Mutating a nanobody against a PEP-utilising enzyme mobile domain-containing protein

The target was a PEP-utilising enzyme mobile domain-containing protein from Actinomycetota, represented by this sequence: MSAVLGSGTTVFTNPPVTGIWRMLNTPDDVLSLMDESAEGVVAGVKDAGATFLAPIFDELTAVVCFSGTPMSHIGIVSREYRVPCIMATTLDPVPADGDMVEVNCSETIGTVTGLK

The starting binder was this nanobody (VHH): EVQLVESGGGLVQPGRSLTLSCAASGFTFSDYVTTWYRQAPGKQRELVAFIIGDGTIYADSVKGRFTISRDNAKNSIYLQMNSLRPEDTALYYCAARVTRRYRELGQASYWGQGTQVTVSS

Backbone model:
């Protein structure tokens, strides 16, 4: 069944989206994902200033960032590409790579829900 | 046919410099994310430098010593390696990965065969 894992600040409002969770914390994580496909991926990111997501950013289903604000680099780029994004997110637990999640940005507080 | 050919490797003394180059044929580097990797015997391949657009990223072990650059007119990328250390000894690979907007033009990634860099007294 589904369970809400946590929440953060919505960058801009969007209907809920669903995708496969992947942690992208280093440039090599992004390069590895490019060898596969970023389509359908919900990216978990620690560094709100990370620029290494650029090659795949517009392909992502959503971005969930554990730091920063909507005015951080990740927030600005997500709005520009219109990719759903939650900033300053706290999750407990953090999903494992490959888990299905829902990212709900329909309100000012965005939520991440684990799916089965 | 897509090819990446690395060159410029060799044997050098510690503290010296080398410039590696990677020439591409069959595609345009500006449409790709390009990287330098290295692999020492018995170790995993590691990312050295990464370039996309005007942005560059370096491994911590080479920051301040190595510089990646791209010349779109020559369809080539370069790795300037200064203040070389014995720990930099490795086979250096060039790789290119297609961005989403150009995926229909070719394969997702291409790799060179590598050029050896040996730093020894």
């Amino acid at each position: 069944m589904s369970a809400v894992l946590g929440s953060g600040t919505t960058v801009f409002t969007n209907p809920p989206v669903t995708g496969i969770w992947r942690m992208l914390n280093t440039p090599d994580d992004v390069l590895s994902l490019m060898d596969e496909s970023a389509e359908g991926v919900v990216a978990g990111v620690k560094d709100a200033g990370a620029t290494f997501l650029a090659p795949i950013f517009d392909e992502l289903t959503a971005v969930v960032c554990f730091s920063g604000t909507p005015m951080s680099h990740i927030g600005i780029v997500s709005r520009e590409y219109r990719v759903p994004c939650i900033m300053a997110t706290t999750l407990d637990p953090v999903p494992a790579d490959g888990d299905m999640v829902e990212v709900n940005c329909s309100e000012t507080i965005g939520t991440v829900t684990g799916l089965k | 046919e897509v090819q990446l050919v690395e060159s410029g490797g060799g044997l050098v003394q510690p503290g010296r410099s080398l410039t590696l180059s990677c020439a591409a044929s069959g595609f345009t580097f500006s449409d790709y994310v390009t990287t330098w990797y290295r692999q020492a015997p018995g170790k995993q391949r590691e990312l050295v430098a990464f370039i996309i657009g005007d942005g560059t990223i370096y491994a911590d072990s080479v920051k301040g010593r190595f510089t990646i650059s791209r010349d779109n007119a020559k369809n080539s990328i370069y790795l300037q390696m200064n203040s070389l250390r014995p720990e930099d000894t490795a086979l250096y690979y060039c790789a290119a990965r297609v961005t989403r907007r150009y995926r229909e033009l070719g394969q997702a990634s291409y790799w060179g065969q590598g050029t050896q860099v040996t730093v020894s007294s």

The site was mostly helical. It combined nonpolar target residues (P27, L31, M34, F52, A54 and the loop residue P55) with polar T51 and acidic D28, D35, D58 and E59. The binder met the nonpolar surface with V33 and T35 from CDR1, L47 from the framework, and F50, I52 and I57 from CDR2. From CDR3, binder R97 and R100 reached target D35 and E59, respectively.

Every structure and outcome here was computed, and none came from experiment. Residues are numbered sequentially along each chain, without an antibody scheme. All mutations were in the binder, and each candidate was made from and compared with the baseline, the best design up to that point.

1. R97Y gave a predicted loss. This CDR3 arginine had lain against target L31 and M34, donated a hydrogen bond to the L31 backbone and formed a salt bridge with target D35. Tyrosine offers a nonpolar surface but no positive charge, so the missing salt bridge was a plausible cause, although the candidate could not be placed reliably on the target.

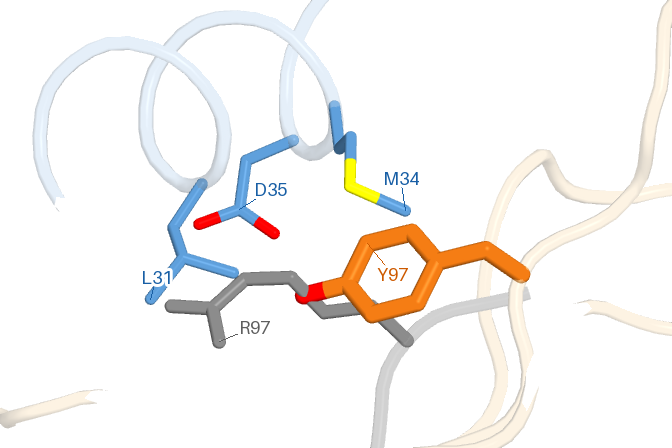
R97Y is shown with the old side chain in gray, the new one in orange, and target L31, M34 and D35 in blue. Only one of the repeated predictions is pictured each time, with dashes for its possible hydrogen bonds; the text counts only contacts that most of the models share.

2. F50R was computed to be unfavorable. The CDR2 phenylalanine had rested on target P27, L31 and F52, all nonpolar. The arginine's position was uncertain, but burying a charge there would probably cost hydration without supplying an acidic partner.

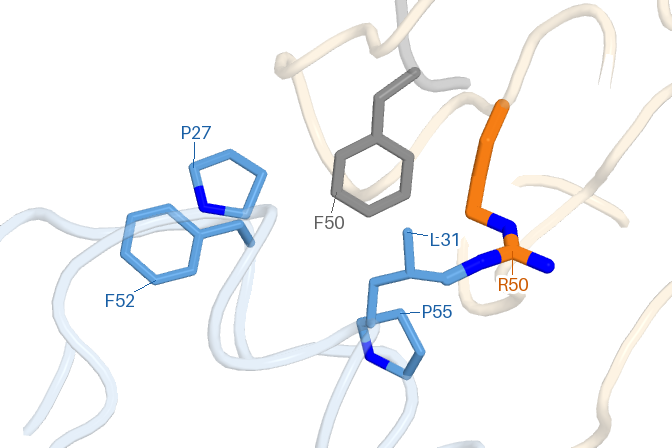
F50R is shown with target P27, L31, F52 and P55.

3. The candidate carrying R103G was predicted to bind more weakly. R103 in CDR3 had only grazed target E59, and no dependable arrangement emerged for the mutant, so the contacts explained little. Removing a positive charge near an acidic surface may have mattered, as may the extra flexibility that glycine gives a loop.

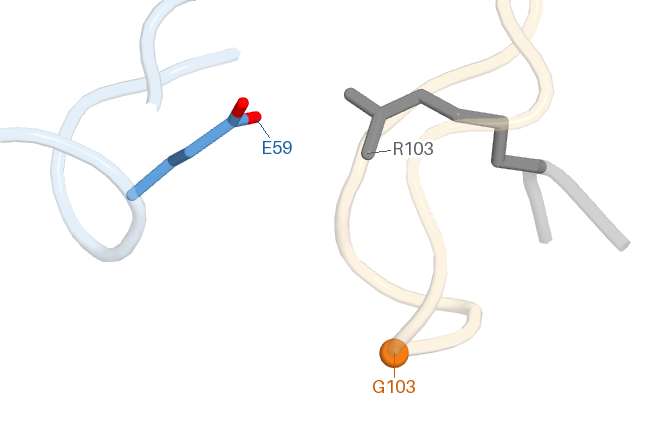
R103G is overlaid on the baseline pose beside target E59.

4. Together, I52V, I57H and S109R produced a predicted loss. In CDR2, I52 had contacted target P55, and I57 had contacted target P27 and F52, while S109 in CDR3 just reached target D35. Valine is shorter than isoleucine and histidine more polar, so nonpolar packing may have suffered. The new contacts were uncertain, however, and no single mutation could be blamed.

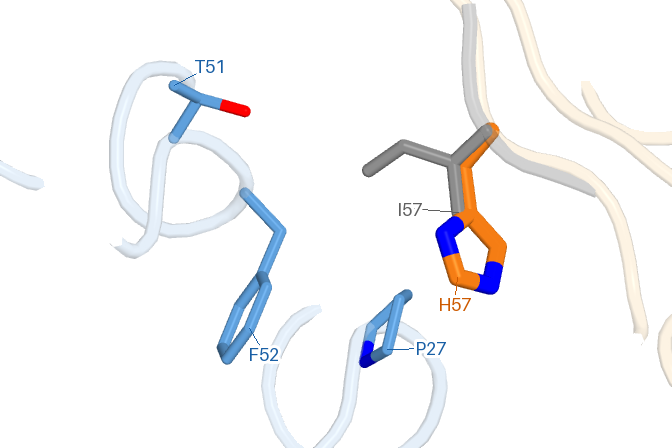
I57H is overlaid on the baseline pose with target P27, T51 and F52.

5. S109H alone was computed to be unfavorable. The serine had sat at the rim of the interface, in marginal contact with target D35. A bulkier ring may have been hard to accommodate, but without a trustworthy model of the complex the cause remained open.

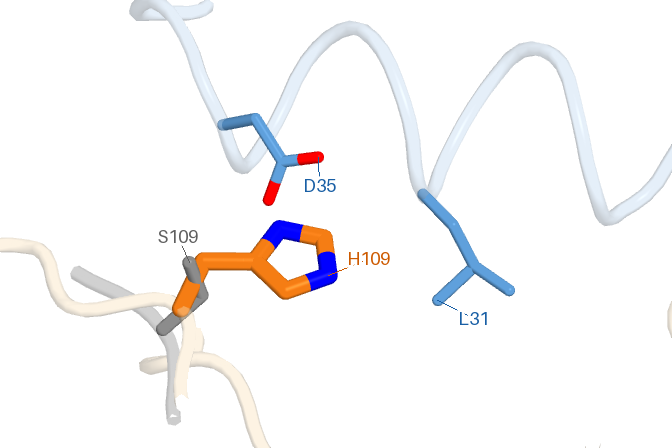
S109H is overlaid on the baseline pose with target L31 and D35.

6. Combining I57W with A108S led to a predicted loss. Binder I57 had fitted against target P27 and F52, and A108 in CDR3 had brushed target M34. Tryptophan is hydrophobic but much larger than isoleucine, whereas serine adds polarity near a methionine. Either could have been responsible, and the candidate's placement was too uncertain to tell.

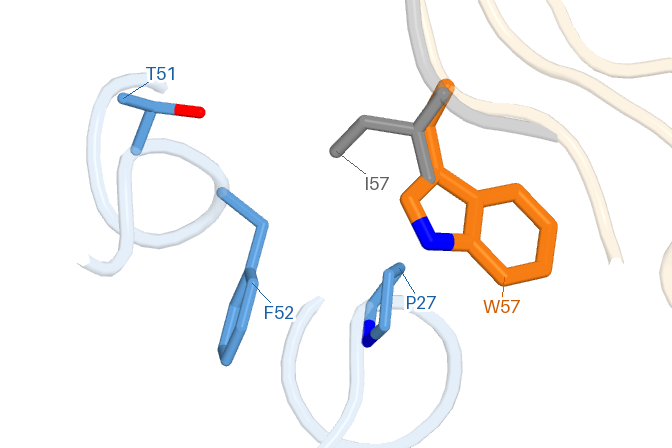
I57W is overlaid on the baseline pose with target P27, T51 and F52.

7. With T35V and R100Q, the nanobody was predicted to bind more weakly. T35 in CDR1 had touched target L31, and R100 in CDR3 had lain against target E59. Valine would seem to suit a leucine neighbor, while glutamine gives up a charge complementary to glutamate. That made R100Q a reasonable suspect, but the mutations were not separated and their contacts were unresolved.

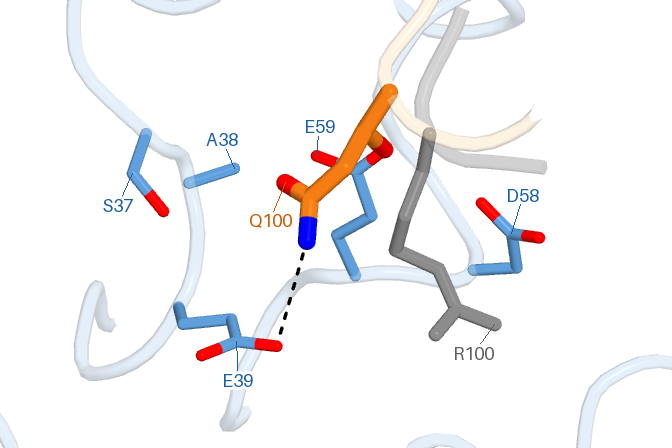
R100Q is shown with target S37, A38, E39, D58 and E59.

8. R97E caused a large predicted loss. It put a negative charge where arginine had paired with target D35, and glutamate cannot ordinarily donate a hydrogen bond to the backbone of target L31. No reliable binding geometry was found, but repulsion from the aspartate would explain why reversing the charge cost more than removing it in candidate 1.

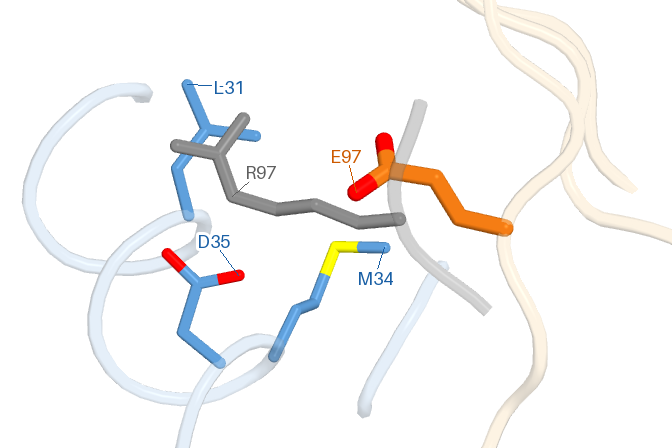
R97E is shown with target L31, M34 and D35.

9. The combination of F50L, I52L and S109G was computed to be unfavorable. Binder F50 had covered target P27, L31 and F52, binder I52 had met target P55, and binder S109 had skimmed target D35. Both leucines preserved hydrophobicity while altering shape, and glycine may have loosened CDR3. The complex was too poorly defined to distinguish these effects.

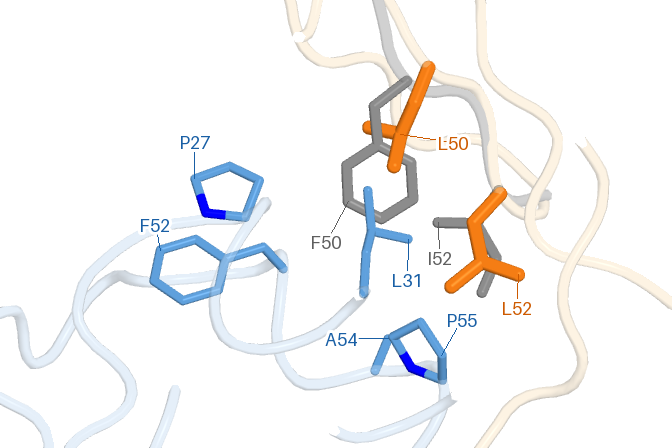
F50L and I52L are overlaid on the baseline pose with target P27, L31, F52, A54 and P55.

10. I52Y gave a large predicted gain. Isoleucine at this CDR2 position had contacted target P55, and tyrosine kept that contact while extending to target A54. Aromatic rings often stack well against proline, and the broader side chain probably covered this nonpolar patch more completely. The candidate became the baseline.

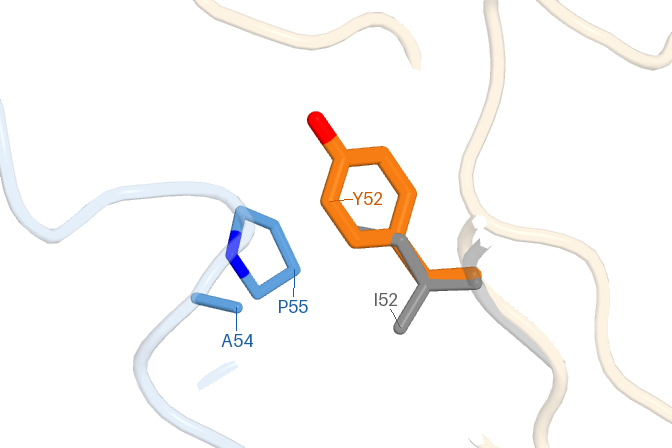
I52Y is shown with target A54 and P55.

11. A candidate with F50L, R100N and R101N was predicted to bind much more weakly. In the new baseline, binder F50 lay against target P27, L31 and P55. In CDR3, R100 contacted target E59 and R101 lightly touched target D58. The mutations removed an aromatic ring from the nonpolar patch and positive charge from beside the acids. Both changes may have contributed, though the mutant could not be positioned with confidence.

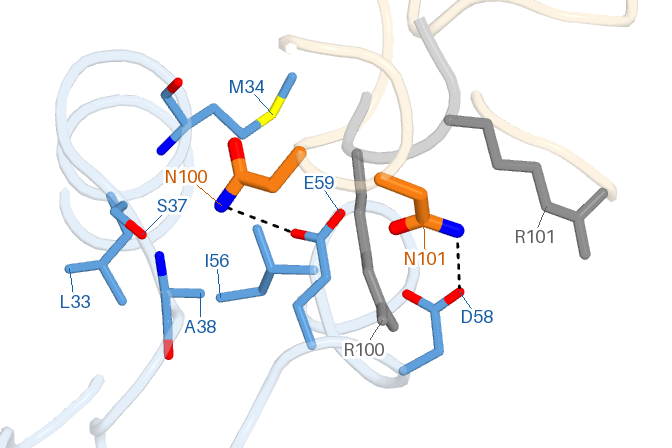
R100N and R101N are shown with nearby target residues, including M34, D58 and E59.

12. I57T with R100Y resulted in a predicted loss. Where isoleucine had sat firmly against target P27 and F52, the smaller, more polar threonine made only glancing contact with them and with target T51. Binder Y100 still met target E59, but without arginine's charge. Looser packing and weaker electrostatic attraction were both plausible causes.

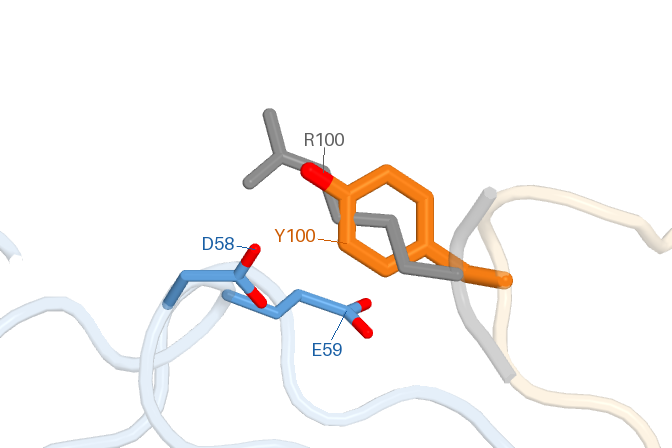
R100Y is shown with target D58 and E59.

13. Y52L was computed to be unfavorable. Leucine retained the contact with target P55 but lost the one with target A54, much like the original isoleucine. This single mutation supported the inference that tyrosine's reach or flat ring mattered beyond simple hydrophobicity, and binder Y52 was kept.

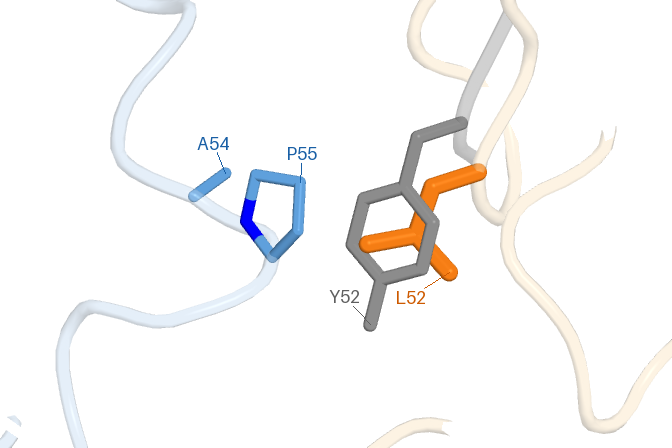
Y52L is shown with target A54 and P55.

14. The candidate carrying G55I and A108K was predicted to bind more tightly. G55 in CDR2 had made no consistent contact, whereas isoleucine reached target T51, whose methyl group can accept nonpolar packing. In CDR3, A108 had brushed target M34, and lysine found no lasting partner. The added packing was the more visible explanation, but lysine's charge might also have helped near an acidic site. Both mutations were carried forward.

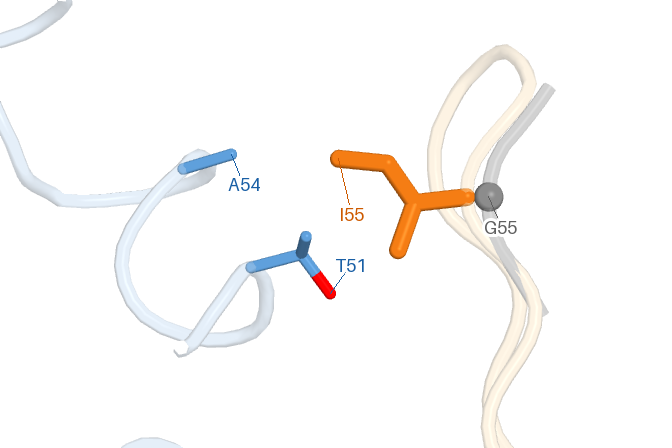
G55I is shown with target T51 and A54.

15. F29V left predicted binding essentially unchanged. Neither phenylalanine nor valine at this CDR1 position made a persistent contact with the target, which was consistent with the neutral result. The baseline retained F29.

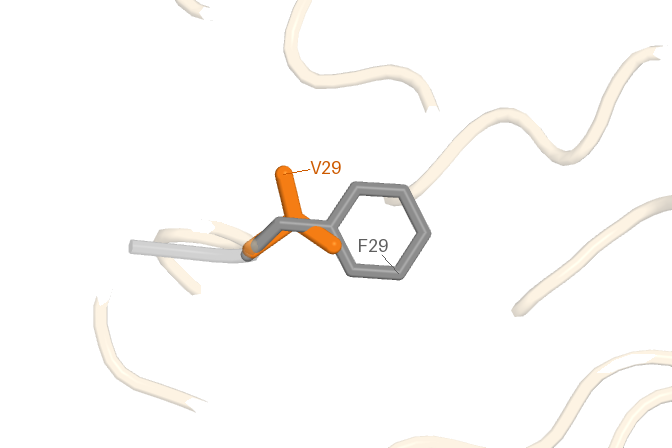
F29V is shown with no target residue close enough to be drawn.

16. R97Y, now made in the current baseline, gave a predicted loss. Tyrosine lay against target L31, M34 and D35, but the salt bridge to D35 and the hydrogen bond to the L31 backbone were gone. New hydrogen bonds appeared from binder Y37 to target D28 and from binder S109 to target D35. These apparently did not make up for the arginine's interactions, and R97 stayed.

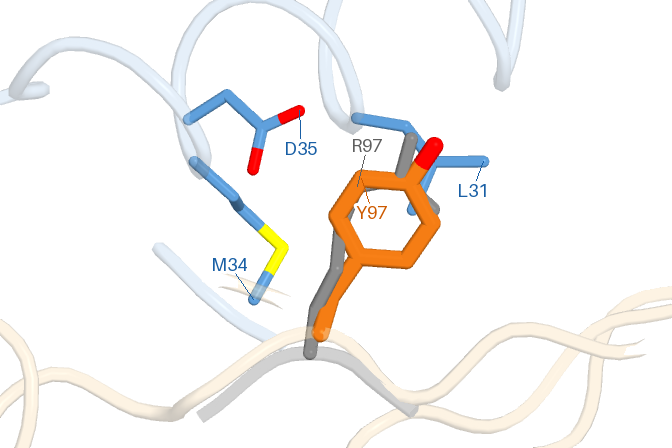
R97Y is shown with target L31, M34 and D35.

17. Y32N, V98P and Y102S were together computed to be favorable. Position 32 in CDR1 and position 102 in CDR3 had no stable target contact before or after, and position 98 in CDR3 continued to graze target M34. Direct contacts therefore did not explain the gain, although the unchanged binder V33 now reached target L31. Proline restricts the backbone and may have helped settle the loops, but its effect was not isolated. All three mutations entered the baseline.

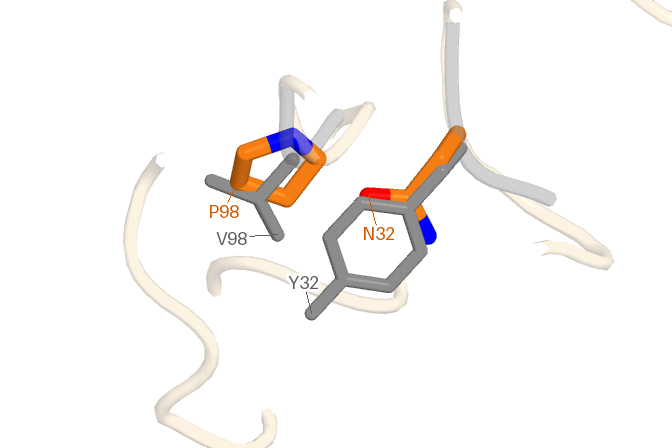
V98P and Y32N are shown with no target residue close enough to be drawn.

18. Y52V with P98V produced a large predicted loss. Binder V52 still touched target P55 but no longer reached target A54, while position 98 kept its faint contact with target M34. Elsewhere, binder V33 parted from target L31 and binder F50 from target F52. The V33 contact had thus come and gone with P98, suggesting a link, but the simultaneous removal of tyrosine prevented a firm assignment. Neither mutation was kept.

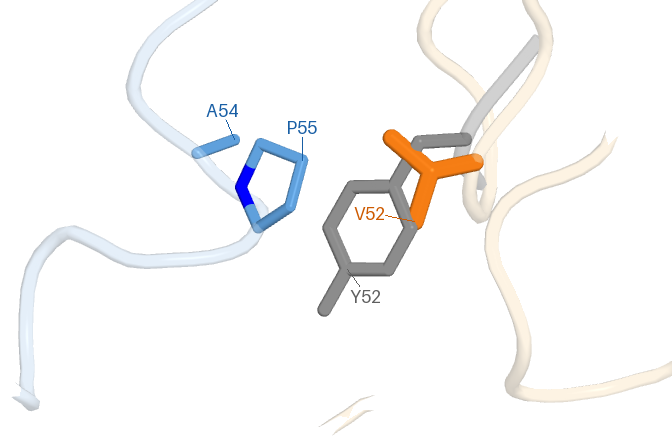
Y52V is shown with target A54 and P55.

The best design overall was candidate 17, which carried Y32N, I52Y, G55I, V98P, Y102S and A108K and was predicted to bind much more tightly than the starting nanobody.

Its sequence was: EVQLVESGGGLVQPGRSLTLSCAASGFTFSDNVTTWYRQAPGKQRELVAFIYGDITIYADSVKGRFTISRDNAKNSIYLQMNSLRPEDTALYYCAARPTRRSRELGQKSYWGQGTQVTVSS

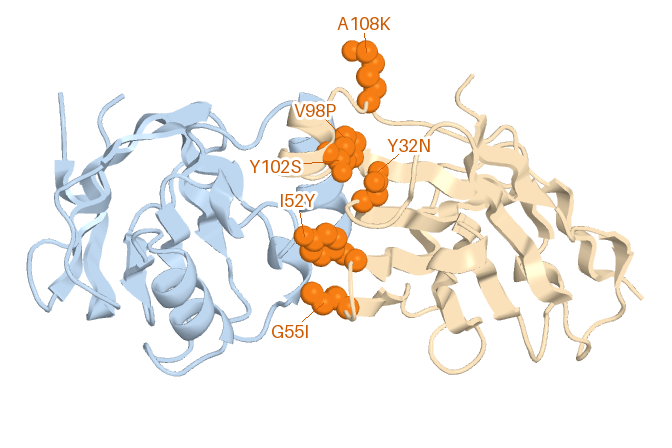
The final complex is shown with the target in pale blue, the binder in pale orange, and side chains that differ from the start as orange spheres.

The final interface was modelled with confidence. Binder V33, T35, L47, F50 and I57 together covered the nonpolar surface formed by target P27, L31, M34, F52 and P55. Binder Y52 lay on target A54 and P55, binder T99 also met that proline, and binder I55 extended the interface to target T51. On the acidic side, binder R97 held its salt bridge with target D35, while target E59 contacted binder R100 and formed a salt bridge with binder R103.

Against this target, the predictions favored a well-fitted hydrophobic face bordered by positive charge. The clearest preferences in the binder were tyrosine at 52, phenylalanine at 50, and arginine at 97 and 103. Isoleucine at 55 and 57, proline at 98 and arginine at 100 had support only from combined mutations. The predictions argued against a smaller aliphatic residue at 52, arginine at 50, histidine at 109 and removal of the CDR3 arginines facing the target's acids, especially by placing a negative charge at 97.